Researcher: A tyrosine on one of the target's helices sits among several aromatic side chains of our nanobody. The target is the effector binding domain of a transcriptional regulator from Eubacteriales.

Target: MDYEIVTLPEKKAAGITARTNNHAPDMGSVIGGLWERFYARGIYASIPADRRGWVLGIYSNYESDENGDYDMTAACEVTDTAGIPEHLSLCTIPAGRYAKFVVKGDVQQALVQFWTELWSLDLKRAFRADFEEYHGIEGRDAEIHVYIGLKE

Starting nanobody: QVQLQESGGGLVQAGGSLRLSCATSTHIRDLFSIAWFRQAPGKEREFVAVLNNLFDFTDYANSVKNRFTISRDNAKNTVYLQMNSLKPEDTAVYYCAATNDPYDEEDRDDYDNWGQGTQVTVSS

A model of the two together, with the target as the first chain:
């Protein structure tokens, strides 16, 4: 699995959050429900258009490593937090070093395969924040950039 | 510049069923969201159902929930709207629409590609 090490500035995002873990029987329905609410229940649309950046799936507030509880946030990157509805979660992705992966394919299958392979990869992960950046559909495949936070 | 062509409309008695088809000029998986809207005479075009290909979910307007089902056939590049238990209130021109940049999938203004529509008339 190929990746590039990049240094990113701090990012801010707004969205909706749920807490889960990779062993929970309802993890799929929890995460899927976030995306349904985000796109079909007016969450994304409630973010002012002049603030919107990329749509992100954010993994944060890790209890420990990939085996513990974490927050999942379905979100939009925002340039400014002013005017964001109070009921939305605000999320900060720390500045730092990230391993950037480009994932293409059927979103569900490609992401499951990506995360499974990542867990066997020897990366010095920080477990602070990791995120998926959704670039839409190119040809027949979704394109997703996945950023994995690295220790300094 | 995807082309969309609806078919399957017609006259049906209340309580009956119809299946609408929307043929697309590109592969279905090349479209982020595909939706059905409808417009009754003198009313605004309103949301009916959506299929989101990126996150693989469907959603429905409350007025059609549990009676209508959106589905796709990737081999035929076709999206379907199965309409059951039809009521006179369902009488409208039904439109297929698609977008690759949605932010509110129930908002007609998010859709930049539209079919010409197919008439559904439900008699009492």
């Amino acid at each position: 699995m190929d990746y590039e090490i990049v240094t990113l500035p701090e990012k801010k995002a707004a969205g909706i959050t749920a807490r889960t873990n990779n062993h929970a029987p309802d993890m799929g329905s929890v995460i899927g429900g976030l995306w349904e609410r985000f796109y079909a229940r007016g969450i994304y649309a409630s973010i002012p258009a002049d603030r919107r950046g990329w749509v992100l799936g954010i993994y944060s507030n890790y209890e420990s490593d990939e085996n513990g509880d974490y927050d999942m946030t379905a979100a939009c990157e925002v340039t400014d937090t002013a005017g964001i509805p109070e009921h939305l979660s605000l999320c900060t992705i720390p500045a730092g070093r990230y391993a950037k992966f480009v994932v293409k394919g059927d979103v569900q299958q490609a992401l499951v395969q990506f995360w499974t392979e990542l867990w066997s990869l020897d990366l010095k992960r920080a477990f602070r924040a990791d995120f998926e950046e959704y670039h839409g559909i190119e040809g027949r495949d979704a394109e997703i950039h996945v950023y994995i936070g690295l220790k300094e | 510049q995807v082309q969309l062509q609806e078919s399957g409309g017609g006259l049906v008695q209340a309580g009956g069923s119809l299946r609408l088809s929307c043929a697309t000029s590109t592969h279905i998986r090349d479209l982020f969201s595909i939706a059905w809207f409808r417009q009754a005479p003198g009313k605004e075009r309103e949301f009916v159902a959506v299929l989101n290909n990126l996150f693989d979910f469907t959603d429905y307007a409350n007025s059609v929930k549990n009676r209508f089902t959106i589905s796709r056939d990737n081999a035929k590049n076709t999206v379907y709207l199965q309409m059951n238990s039809l009521k006179p209130e369902d009488t409208a021109v039904y439109y297929c629409a698609a977008t690759n940049d949605p932010y509110d999938e129930e908002d007609r203004d998010d859709y930049d590609n539209w079919g010409q529509g197919t008439q559904v008339t439900v008699s009492s």

Modeller: That is target Tyr39, numbering each chain sequentially. All structures and effects of substitutions here are inferred by computation, not measured.

Researcher: Step one makes R29K, F32R and F57L. Binder Arg29 forms a salt bridge with target Asp106, Phe32 rests on Tyr39, and Phe57 on Glu36 and Tyr39. Do we lose affinity?

Modeller: Yes, predicted affinity falls sharply, leaving no reliable pose. Removing two rings from Tyr39 may be responsible, but the substitutions cannot be separated.

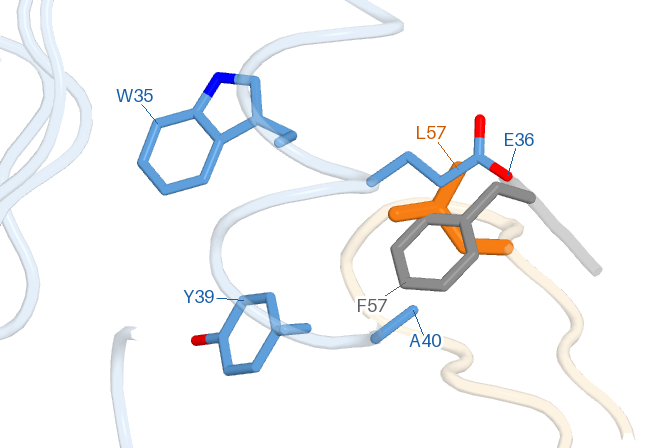
F57L near target Glu36 and Tyr39, with the old side chain gray, the new orange and target residues blue. These views use one predicted model apiece and draw its polar contacts as dashes; the discussion ignores those that don't recur across predictions.

Researcher: Is F32Y alone worth making, at that binder contact with Tyr39?

Modeller: Probably not; binding is predicted to fall. The pose becomes uncertain, so I can only suggest that the added hydroxyl is poorly accommodated.

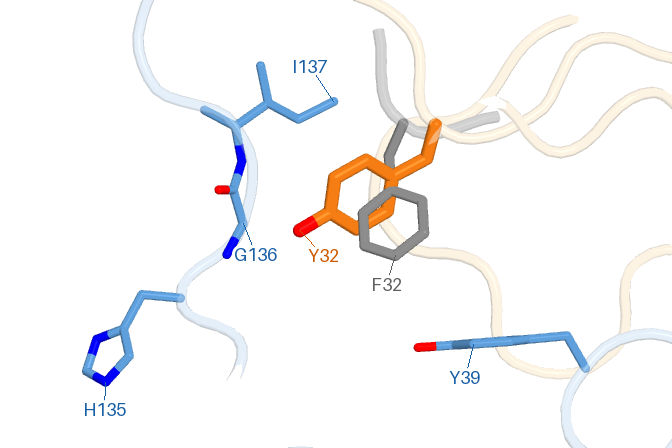
F32Y with target Tyr39, Gly136 and Ile137.

Researcher: Take D30L, F55I and Y103R. Binder Asp30 contacts target Gly139 and hydrogen-bonds to Arg140's backbone. Phe55 lies against Trp35, Tyr39 and Tyr134, and Tyr103 against Tyr44, Ala45 and Arg52. How does binding compare with the parent sequence, our best so far?

Modeller: It falls far short in the prediction, with no dependable pose. Isoleucine may fit Phe55's aromatic surroundings badly, though any of the three could contribute.

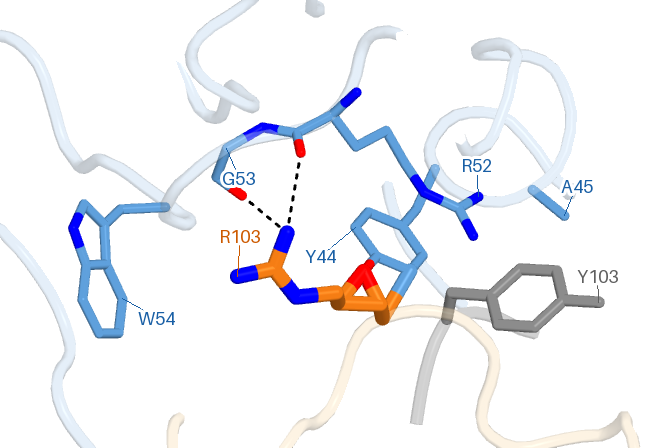
Y103R with target Tyr44, Ala45 and Arg52.

Researcher: Does a variant with D30W, F55L and Y103D, replacing those same contacts, retain less affinity?

Modeller: Yes, far less is predicted, and its placement is unresolved. Leucine also lacks a flat ring, but bulk at 30 or charge at 103 could matter too.

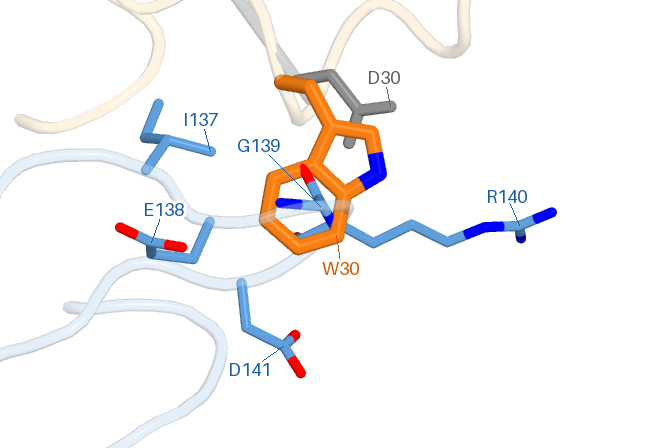
D30W, laid onto the earlier design's pose, near target Gly139 and Arg140.

Researcher: How would you classify F55Y with P102F? Binder Phe55 and Pro102 both touch target Tyr39.

Modeller: Strongly affinity-reducing, by prediction. No trustworthy pose emerges; enlarging two neighbours of Tyr39 might crowd it.

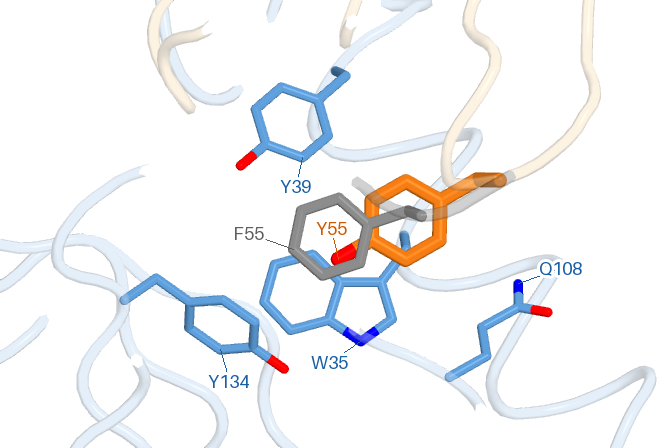
F55Y with target Trp35, Tyr39 and Tyr134.

Researcher: H27W, F55W and P102D change those two positions plus binder His27, which hydrogen-bonds to target Arg140. Is the hold reduced?

Modeller: Yes, the modelled hold is much weaker, without a settled pose. Both smaller and larger replacements for Phe55 fare badly, suggesting a close fit, although none is tested alone.

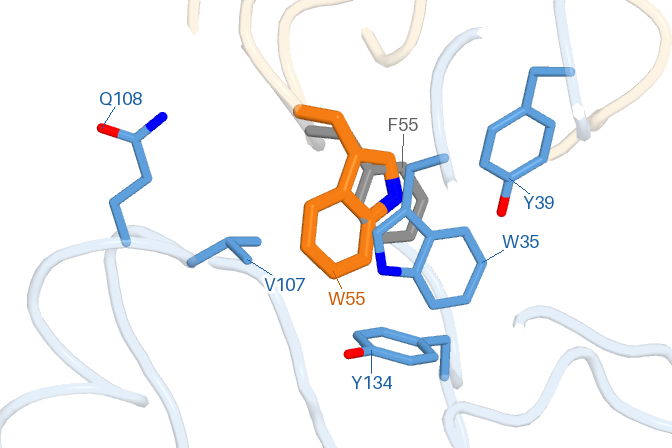
F55W with target Trp35, Tyr39 and Tyr134.

Researcher: Binder Asp104 rests on target Ala45. If we make D104G, do we lose affinity?

Modeller: Yes, predicted affinity falls, and the pose is uncertain. Glycine removes the side chain and may loosen CDR3.

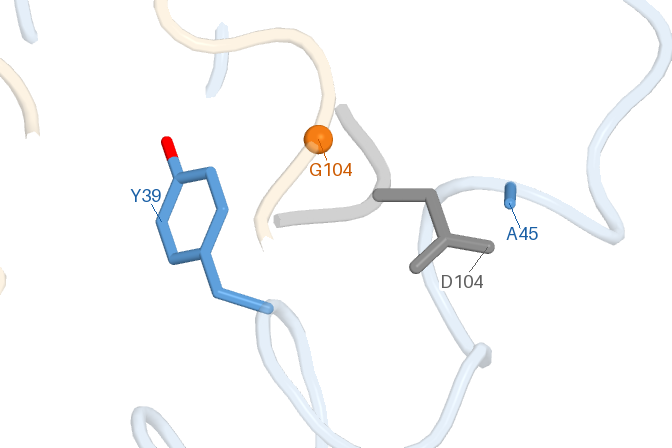
D104G, laid onto the earlier design's pose, with target Tyr39 and Ala45.

Researcher: Are I34V and E105T worthwhile? Binder Ile34 has no consistent target contact, while Glu105 lies against target Tyr39 and shares a backbone hydrogen bond with it.

Modeller: Probably, yes. Binding is predicted to improve, and both enter the parent sequence. Val34 still makes no steady contact, and Thr105 keeps the packing without the bond. Binder Pro102's backbone now bonds to Tyr39, and Asn100's backbone to that of target Ile137. Binder Asp59 also no longer sits near the like-charged target Glu36. CDR3 seems to settle differently, through either substitution or both.

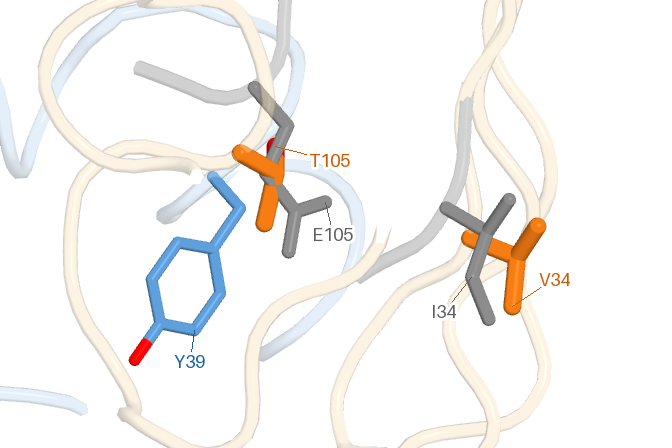
E105T and I34V, with target Tyr39.

Researcher: Binder Phe57 now touches target Glu36, Tyr39 and Ala40. Does F57H match, exceed or fall short of the parent sequence?

Modeller: It falls far short in predicted binding, with no reliable pose. This isolates position 57, where the helix face probably needs a large, nonpolar ring.

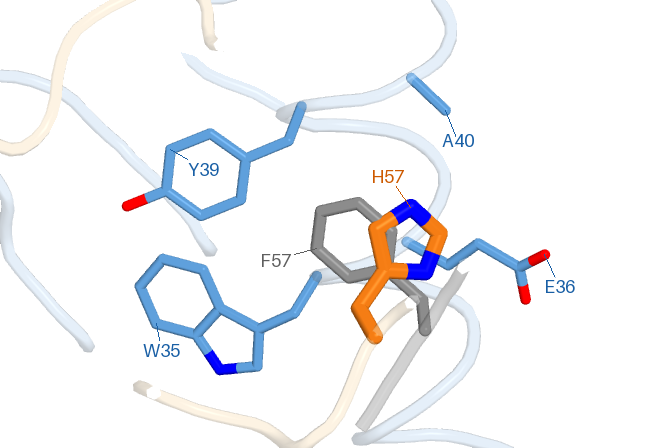
F57H with target Glu36, Tyr39 and Ala40.

Researcher: Binder Asp30 currently sits against target Arg140. Does D30S retain less affinity?

Modeller: No, it is predicted to hold more, and is carried forward. Ser30 only grazes Ile137, Gly139 and Arg140, while binder Tyr103 loses its packing on Tyr44. The contacts don't explain the gain, though a small, neutral residue may suit this loop.

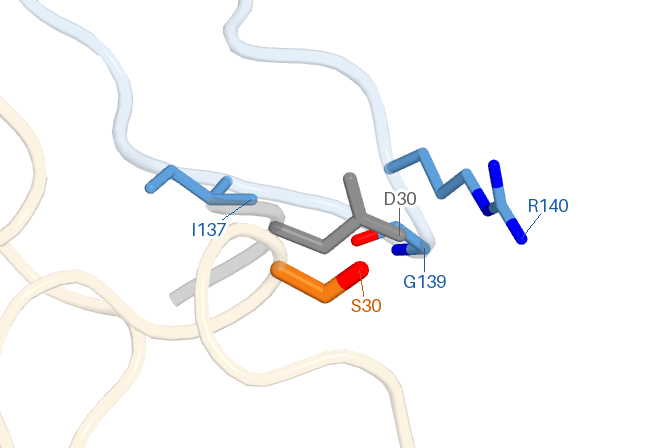
D30S with target Ile137, Gly139 and Arg140.

Researcher: Classify S30I, D59N and P102V together. Binder Ser30 has those faint contacts, Asp59 touches target Ala40, and Pro102 meets Tyr134 while bonding to Tyr39.

Modeller: Affinity-reducing, as modelled. Ile30 presses on Ile137 and Arg140, Asn59 keeps Ala40, and Val102 meets Val55 and Tyr134. However, the backbone bond to Tyr39 disappears, and binder Phe57 leaves Ala40. Proline's rigidity may matter more than extra packing, but it isn't isolated.

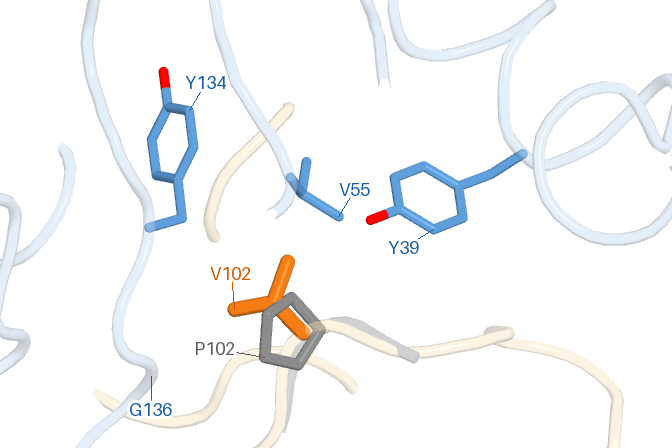
P102V with target Tyr39, Val55 and Tyr134.

Researcher: Consider R29L, D56N and D101L. Binder Arg29 pairs with target Asp106, Asp56 skims Gln108, and Asp101 has no steady partner. Do they weaken the hold?

Modeller: No, the predicted hold becomes firmer, and all three stay. Leu29 brushes Asp106 and Ile137, Asn56 still skims Gln108, and Leu101 grazes His135 and Gly136. Binder Asn100 adds a hydrogen bond to Ile137's backbone, while Phe57 leaves Ala40. The salt bridge appears dispensable, and the new bond may help offset it.

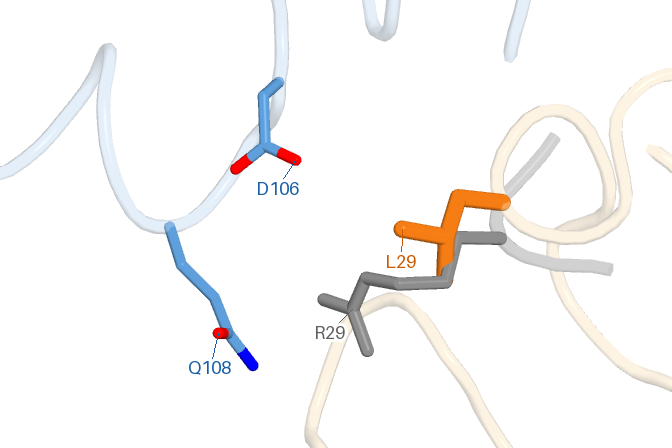
R29L with target Asp106 and Gln108.

Researcher: Binder Leu31 lightly touches target Ile137, Tyr103 brushes Tyr39 and Tyr44, and Glu106 brushes Tyr39 and Ala40. With L31F, Y103L and E106R, do we lose affinity?

Modeller: No, we gain it in the prediction, and these join the parent sequence. Phe31 and Leu103 keep the same faint contacts, and Arg106 just reaches Ala40. Contacts offer no explanation, though added positive charge might suit this acidic target.

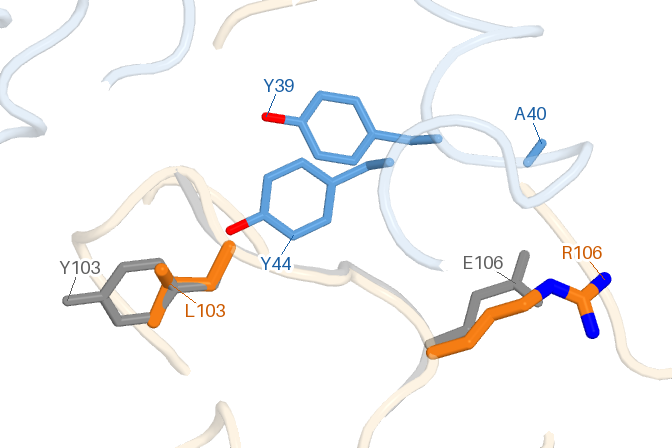
Y103L and E106R with target Tyr39, Ala40 and Tyr44.

Researcher: Is F57V with T105R worth trying? Both binder residues lie on target Tyr39, and Phe57 also on Glu36.

Modeller: Probably not; a steep drop in binding is predicted, with no credible pose. That fits a need for phenylalanine at 57, although Arg105 may contribute.

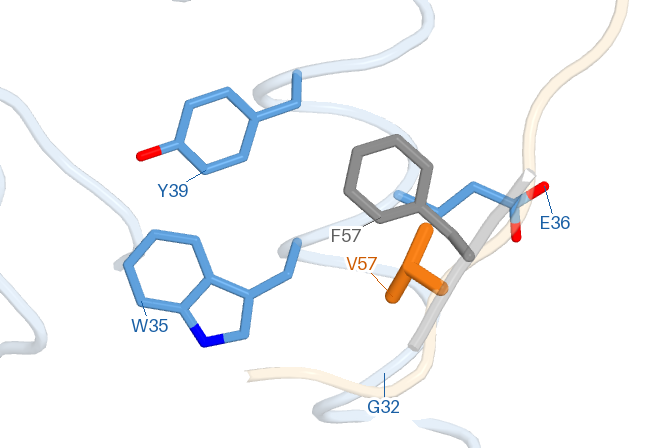
F57V with target Trp35, Glu36 and Tyr39.

Researcher: Binder Phe32 still rests on target Tyr39. How does F32Y compare in this parent sequence?

Modeller: Its predicted binding falls short. Tyr32 leaves Tyr39 for Val107, Gly136 and Ile137. Binder Asn53 gains a backbone bond to Gln108, but His27 loses its bond to Arg140, and Asn100 loses one to Ile137. The hydroxyl may force the ring to relocate, disturbing its neighbours.

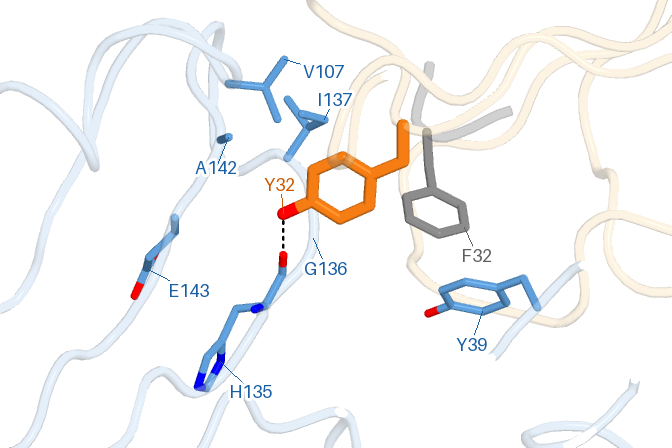
F32Y with target Tyr39, Val107, Gly136 and Ile137.

Researcher: Which design is best overall?

Modeller: The one combining L31F, Y103L and E106R with the earlier I34V, E105T, D30S, R29L, D56N and D101L. It is predicted to bind far better than the start, with a confidently modelled interface.

Final nanobody: QVQLQESGGGLVQAGGSLRLSCATSTHILSFFSVAWFRQAPGKEREFVAVLNNLFNFTDYANSVKNRFTISRDNAKNTVYLQMNSLKPEDTAVYYCAATNLPLDTRDRDDYDNWGQGTQVTVSS

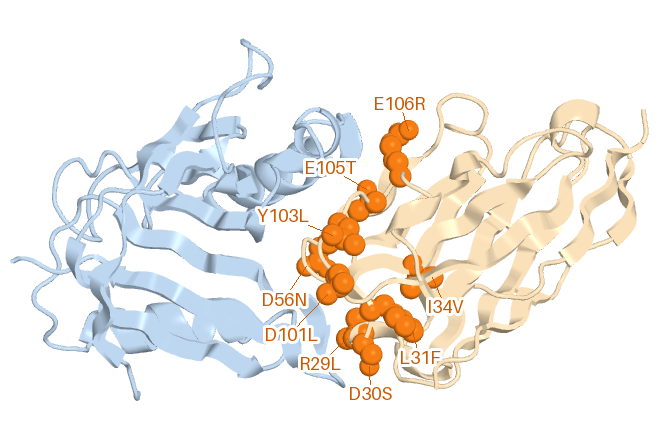
The final complex, with target pale blue, binder pale orange and side chains differing from the start as orange spheres.

Researcher: What does this target want from a binder?

Modeller: The predictions favor phenylalanines at binder positions 32, 55 and 57 around target Tyr39, with Phe55 also meeting Trp35 and Tyr134. Nonpolar Leu29 and Leu54 cover target Val107. In CDR3, they favor Pro102 and Thr105 beside Tyr39, and Asp104 against Tyr44.

Along the target's loop, they favor hydrogen-bonding side chains: His27 to Arg140, Asn100 to Ile137's backbone, and a small Ser30, which in the final model bonds to Gly139's backbone.

The clearest things to avoid are tyrosine at 32, histidine at 57 and glycine at 104, each predicted to weaken binding alone. Replacing Phe55 or Pro102 also looks unfavorable, though that evidence comes only from combined substitutions.